# Editing a nanobody against an actinomycete acetyltransferase

Target, an acetyltransferase from Actinomycetes: MTSQHTTAQHAPAQDLSAGLRPAREGDVGALVTLVQRAYRGEGGWTTEAHLVDGHRTDEAEVRQMLADPAVTLLVLEADEALLGCCYTRRDPADADGIHRAELGLFAVDPSAQSRGIGGRLLEAQAELLREAGVDVLVIQVLQSRPELHAWYERHGFTRTGRSVPFAGNVDWLKVSGLGMDIMERPLQPR

Starting nanobody, numbered sequentially along its chain: QVQLQESGGGLVQPGGSLRLSCAASGFYFSLSAMSWVRQAPGEGREWVSGISADGDFTDYADSVKGRFTIARDNVKNTLYLLMDSLKSDDTAVYYCAKDHSIFINSKSLDFASWGQGTQVTVSS

Predicted structure:
């Protein structure tokens, strides 16, 4: 019975590109607003409002991302509104010759959840990085977010077993000792 | 699978116009710079025009500048080439080509994918 509901034969949305594009200078204000709603507002699957105070980003940081050739900042736009975003930043190859990129600023408008926006943004980034020869995509996930860990696992990430301290302003943490788990996804075929 | 299908070619008199289309599927069209490349009989391939992923930047070979206009529709996933003031030297097979990146990298002819081409013939 359950195998009939496996959609391996059903193509996802025929228009892989619908609403999906690189961010540009004209998006800066809307991006800051989107990120703040997604990370510091009530609700939404990316919210950190119960864990962290303060702004997640600002216009200067977004402009720096737009200017950085190692950064690809994508948005998903529908109905003249930005509904999601994320960036990747390619790192130089490390000592083992493995090229990694970091996924960050992953935000989906709380009002647009359950529309597959996060998955579309992630898969677009993964494909761009694969074409660019990047080997591994890396994300840091707040340790208090098991549902978010599960979401990334469904999208090909695995836990590395490593953690790092919270990278933001620790005075903004509402819970002491909160760290970030490192998860990785291979991008190249075996 | 990347698919690129050109259309709109045909026979036209000098000074005439044509609009080429390229229907794209199987990749993130809105994240790929795109180009038109042509190949005249007995000649190598010549880059004609390119457009960035979001359409904000376009570039043209000197031989077509001012006569050809590249455009894209990221809703319909379609690339266009409007060709005006056609000359016999424009006779060629025209190919749609997908770049490796968001930006035009195009004059190298190092494209990730190519269409099958559409024939344009300009003769009196």
């Amino acid at each position: 019975m359950t195998s009939q509901h496996t959609t391996a034969q059903h193509a996802p949305a025929q228009d892989l590109s619908a609403g999906l594009r690189p961010a540009r200078e004209g998006d800066v204000g809307a991006l800051v607003t989107l990120v703040q709603r997604a990370y510091r507002g009530e609700g939404g699957w990316t919210t950190e409002a119960h864990l962290v105070d303060g702004h997640r980003t600002d216009e200067a940081e977004v402009r720096q991302m737009l200017a950085d050739p190692a950064v690809t900042l994508l948005v998903l736009e529908a109905d003249e509104a930005l509904l999601g975003c994320c960036y990747t930043r390619r790192d130089p190859a490390d000592a083992d010759g493995i090229h990694r990129a970091e996924l960050g600023l992953f935000a989906v408008d709380p009002s647009a959840q359950s529309r597959g926006i996060g998955g579309r943004l992630l898969e677009a980034q993964a494909e761009l990085l694969r074409e660019a020869g990047v080997d591994v995509l890396v994300i840091q996930v707040l340790q208090s977010r098991p549902e978010l860990h599960a979401w990334y696992e469904r999208h090909g990430f695995t836990r590395t077993g490593r953690s790092v301290p919270f990278a933001g302003n620790v005075d903004w943490l509402k819970v002491s000792g909160l760290g970030m788990d490192i998860m990785e996804r291979p991008l190249q075929p075996r | 699978q990347v698919q690129l299908q050109e259309s709109g070619g045909g026979l036209v008199q000098p000074g005439g116009s044509l609009r080429l289309s390229c229907a794209a599927s199987g990749f993130y069209f809105s994240l790929s710079a795109m180009s038109w490349v042509r190949q005249a009989p007995g000649e190598g391939r010549e880059w004609v025009s390119g457009i960035s992923a979001d359409g904000d930047f376009t570039d043209y070979a000197d031989s077509v500048k001012g006569r050809f206009t590249i455009a894209r529709d990221n809703v319909k996933n379609t690339l266009y080439l409007l060709m005006d003031s056609l000359k016999s030297d424009d006779t060629a097979v025209y190919y749609c080509a997908k770049d490796h990146s968001i930006f035009i990298n195009s004059k190298s002819l190092d494209f990730a994918s190519w269409g099958q081409g559409t024939q344009v013939t300009v003769s009196s």

All structures and binding effects here are computed predictions, not experimental measurements.

## 1. G26H/Y28P

The first candidate made two edits in the binder's CDR1 loop. G26 had grazed target L16, while Y28 had rested against target L16, L20, E123, A124 and E127.

In predicted binding, G26H/Y28P was a step backward from the start, which remained the working design. No reliable pose emerged. Proline removes the aromatic ring and constrains the backbone, though histidine may also have hurt.

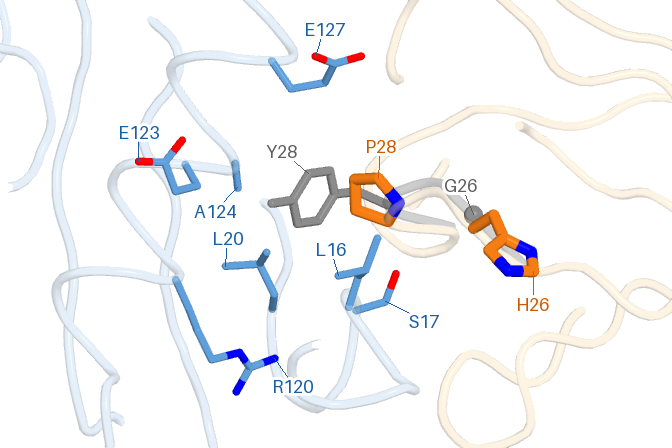
G26H/Y28P near target L16, L20 and E127, with old side chains gray, new ones orange and target residues blue. Each close-up shows one of several predicted models, with close polar atoms joined by dashes; some don't hold up in repeat predictions, and the text doesn't count them.

## 2. Y28I

Y28I put a branched hydrocarbon where tyrosine had bridged target L16, L20 and the helix carrying A124.

This candidate was predicted to underperform the working design. Its contacts were uncertain, but hydrophobicity alone seemed a poor substitute for tyrosine's reach and flat ring.

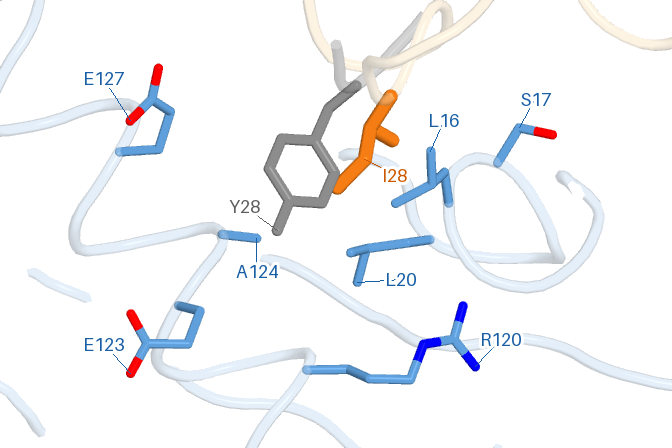
Y28I beside target L16, L20 and A124.

## 3. S30D/I102T

Binder S30 had hydrogen-bonded to the backbone of target S17 and L20, and I102 in CDR3 had leaned on target P22.

All told, S30D/I102T was expected to bind more weakly, and its placement was unclear. Aspartate cannot donate serine's side-chain hydrogen bond, and threonine offers less nonpolar surface than isoleucine, so either could have been responsible.

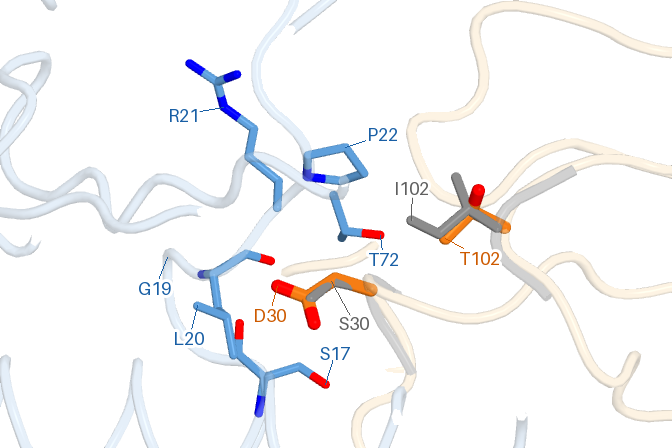
S30D/I102T with target S17, L20 and P22.

## 4. D54R

This edit reversed a charge in CDR2, where D54 had brushed target R24.

With D54R, the modelled association seemed to deteriorate. No dependable contacts were available, though repulsion between the two arginines is a plausible cause.

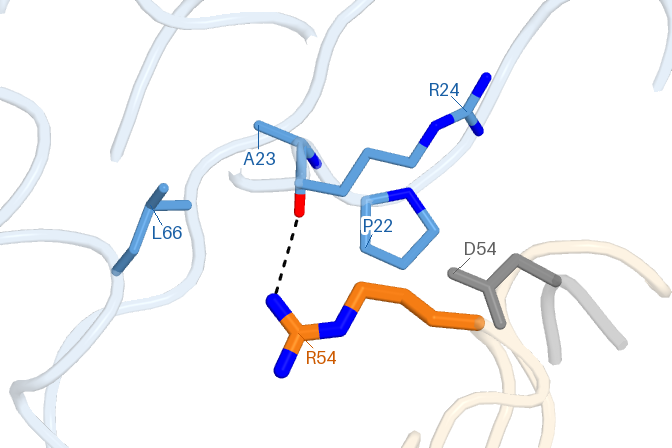
D54R near target P22, A23 and R24.

## 5. K98R

K98R kept the positive charge of a CDR3 lysine that had formed a salt bridge with target E131.

For predicted binding, the edit was a setback, and the pose was unresolved. Arginine's longer reach and broader tip may have fitted poorly despite the suitable charge.

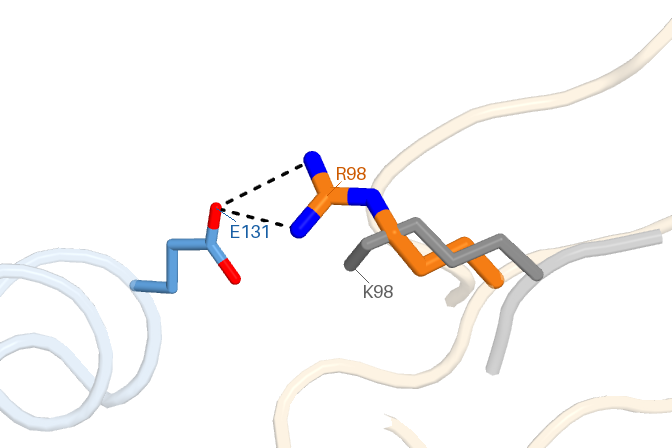
K98R beside target E131.

## 6. F27W/I102Y

Both edits added bulk. F27 in CDR1 had skimmed target L16 and S17, while binder I102 had sat against target P22.

The pair fell short of the working design in the predictions. Crowding at either site was possible, but without a trustworthy pose the cause stayed open.

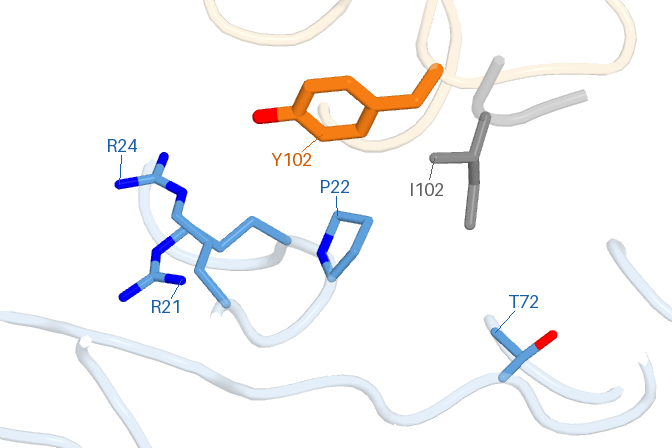
I102Y near target R21, P22 and T72.

## 7. Y28D

Y28D placed a short acid where the binder's ring had met target L16, L20, E123, A124 and E127.

Overall, this variant was computed to bind more weakly. It could not be positioned reliably, but aspartate probably gave up nonpolar packing while bringing negative charge toward the glutamates.

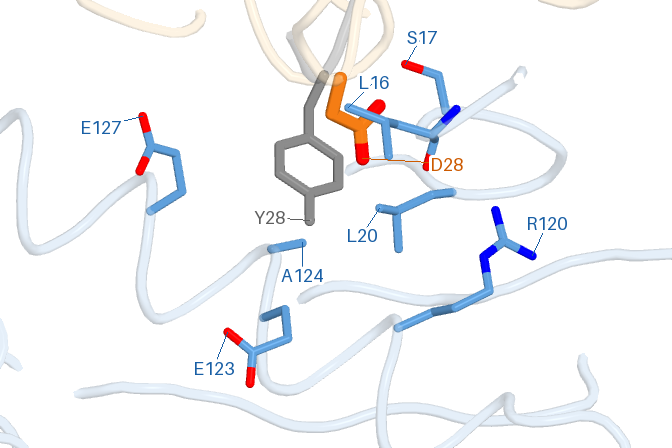
Y28D among target L20, E123 and E127.

## 8. F29V

F29V shrank a CDR1 residue whose backbone had hydrogen-bonded to target S17.

With valine there, predicted association appeared to weaken, and the binding geometry was uncertain. A backbone bond does not explain a side-chain preference, so perhaps phenylalanine had supported the loop's shape.

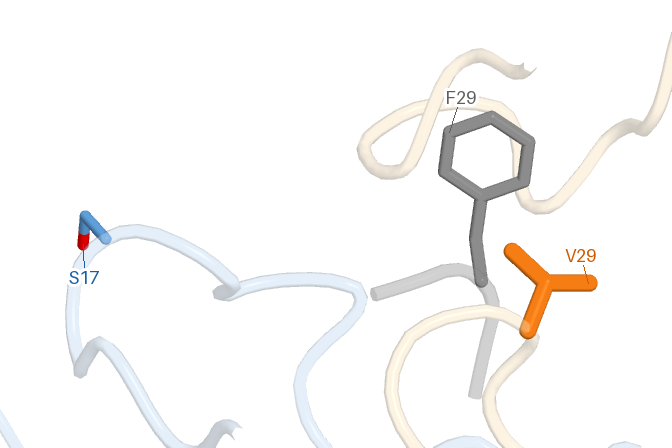
F29V next to target S17.

## 9. Y28V

Here a small, branched valine replaced the tyrosine lying between target L16, L20 and the A124 helix.

In modelled binding, Y28V lost ground to the working design. No clear pose resulted, but like isoleucine, valine probably could not span that surface.

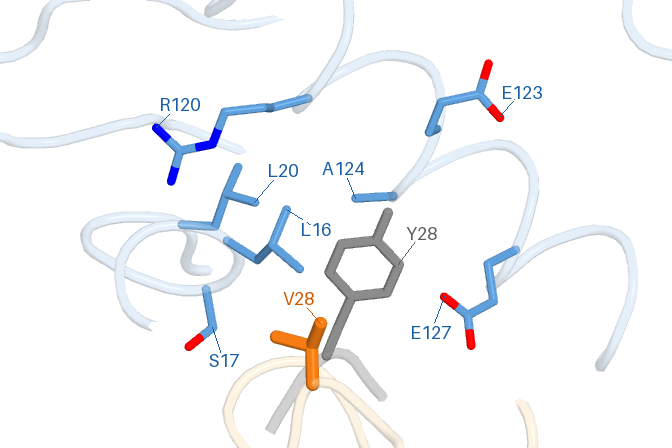
Y28V with target L16, L20 and A124.

## 10. F27W/L31R

Binder F27 had only brushed target L16 and S17, whereas L31, also in CDR1, had nestled among target R21, P22, L74 and L128.

F27W/L31R ranked below the working design in predicted binding, with no settled placement. A charge would likely suit leucine's largely nonpolar niche poorly, although F27W was never tried alone and could have contributed.

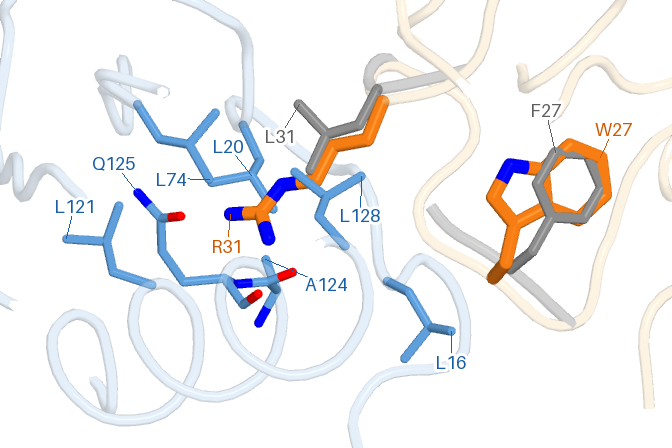
F27W/L31R near target L16, L74 and L128.

## 11. H100R

H100R lengthened a CDR3 side chain that had made glancing contact with target E131.

All told, the variant was predicted to bind more strongly, and it became the working design. R100 still only grazed E131, so the contacts alone did not explain the gain. Attraction between arginine's positive charge and the glutamate may have helped.

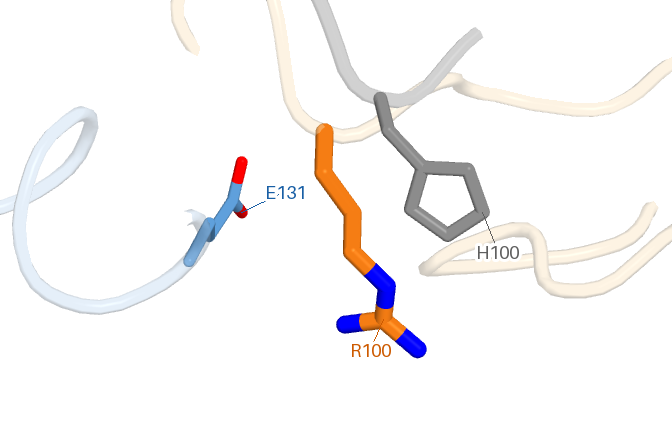
H100R beside target E131.

## 12. Y28R

Y28R introduced a flexible, positive side chain where tyrosine, in the updated working design, had touched target L16, L20, A124 and E127.

With this edit, modelled association deteriorated sharply. The new contacts could not be established, but any attraction to E127 apparently failed to make up for the ring's packing.

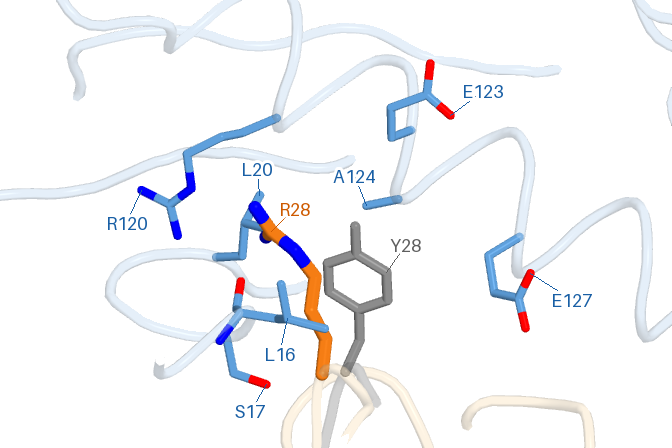
Y28R among target L20, A124 and E127.

## 13. S30M/L31V

Binder S30 had hydrogen-bonded with target S17 and L20, and its neighbor L31 had pressed against target R21, P22, L74 and L128.

In predicted binding, S30M/L31V was a large step backward and yielded no reliable pose. Methionine lacks serine's hydroxyl and valine is shorter than leucine. Either loss, or both, could have mattered.

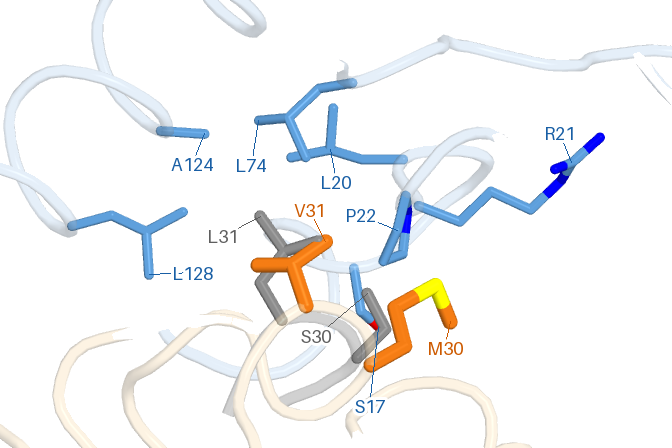
S30M/L31V with target S17, L20, P22 and L128.

## 14. Y28F/A112G

Y28F removed the hydroxyl from the ring lying against target L16, L20, A124 and E127. A112G trimmed a CDR3 residue with no lasting target contact.

This candidate was computed to trail the working design, and its contacts were uncertain. The hydroxyl may have been useful, or glycine may have loosened CDR3.

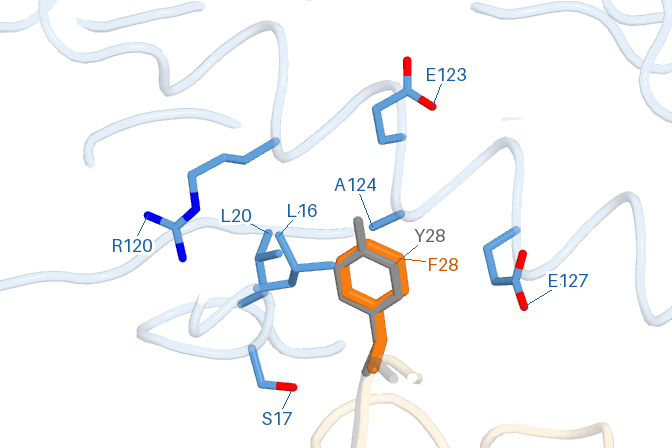
Y28F beside target L16, L20 and E127.

## 15. Y28W/D99R

Y28W enlarged the ring between target L16, L20 and the A124 helix. D99R reversed a CDR3 charge that had lightly touched target E131.

Taken together, the edits were expected to weaken binding greatly. With no dependable pose, the cause was unclear: tryptophan might have been too bulky, or arginine might have disturbed CDR3 between the positive K98 and R100.

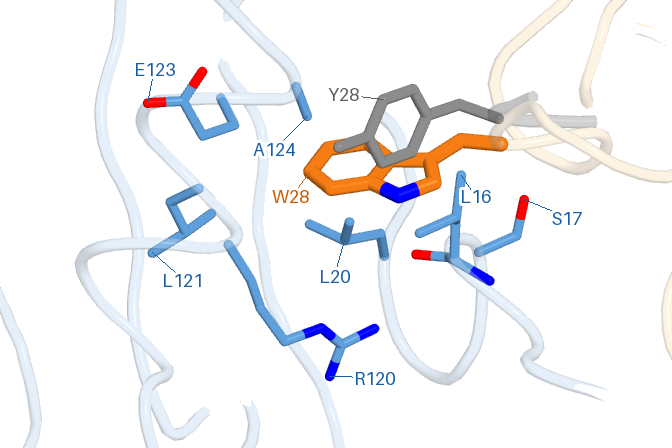
Y28W near target L16, L20 and A124.

## 16. F27M/F57T

This candidate replaced two binder phenylalanines. F27 had grazed target L16 and S17, and F57 in CDR2 had made no consistent target contact.

With F27M/F57T, predicted association seemed to improve, and both edits joined H100R in the working design. M27 kept the same faint contacts and T57 gained no steady ones, leaving the improvement unexplained and attributable only to the pair.

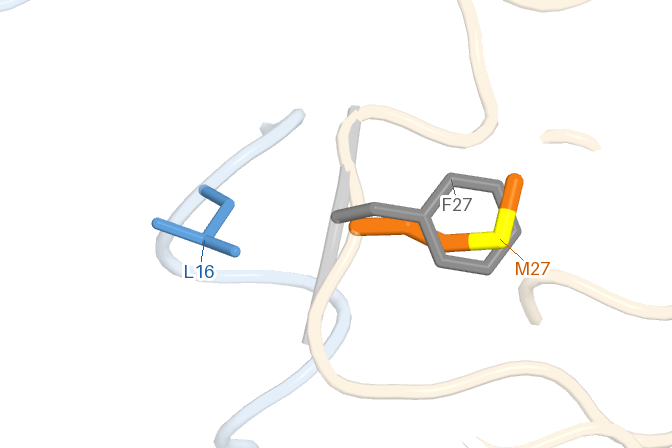
F27M next to target L16.

## 17. S101G/I102L

These edits were neighbors in CDR3, where S101 had lacked a steady target partner and I102 had rested on target P22.

In predicted binding, S101G/I102L improved on the working design and was kept. The backbone of G101 now hydrogen-bonded to target E131, while L102 preserved the contact with P22. Glycine may have let the loop turn toward the glutamate, though leucine's shape could also have helped.

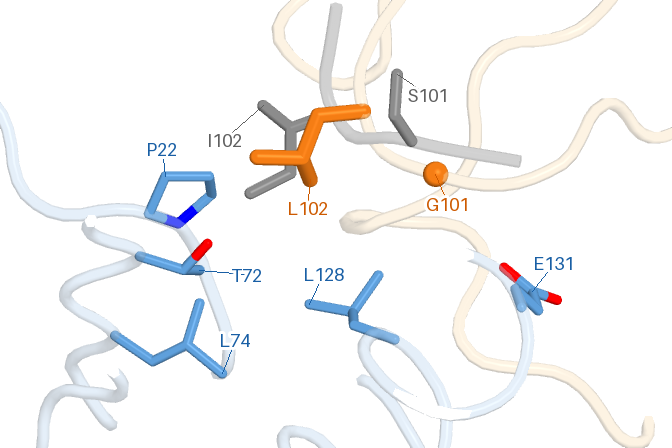
S101G/I102L with target P22, L128 and E131.

## The final design and what the target wants

The best design combined F27M/F57T/H100R/S101G/I102L: QVQLQESGGGLVQPGGSLRLSCAASGMYFSLSAMSWVRQAPGEGREWVSGISADGDTTDYADSVKGRFTIARDNVKNTLYLLMDSLKSDDTAVYYCAKDRGLFINSKSLDFASWGQGTQVTVSS

It was predicted to bind far better than the start, with a confidently modelled interface.

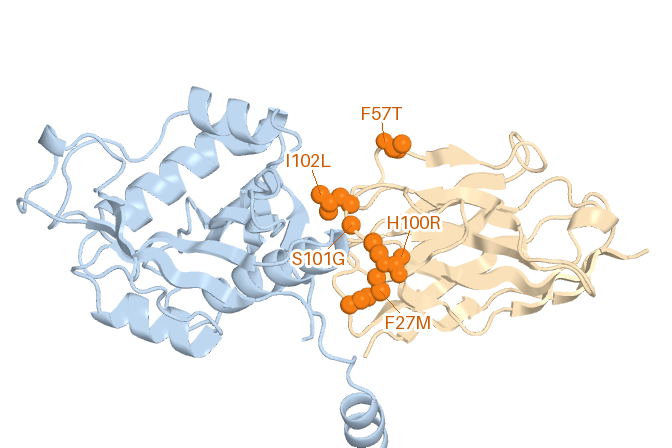
The final complex, with the target pale blue, the binder pale orange and side chains that differ from the start as orange spheres.

In CDR1, the predictions favor tyrosine at 28 against target L16, L20, A124 and E127, a small hydrogen-bonding serine at 30 for the backbone of target L20, and leucine at 31 among target R21, P22, L74 and L128. Framework N77, never edited, adds a hydrogen bond to target D15.

In CDR3, they favor gathering around target E131, with a salt bridge from K98, packing from R100 and a backbone hydrogen bond from G101. An aliphatic side chain at 102 covers target P22.

Above all, the predictions discourage replacing binder Y28: aliphatic and charged substitutes fared worse alone, as did proline and other aromatics in paired edits. They also disfavor valine at 29 and arginine at 54 or 98, so the modelled benefit of R100 is no reason to add arginine everywhere.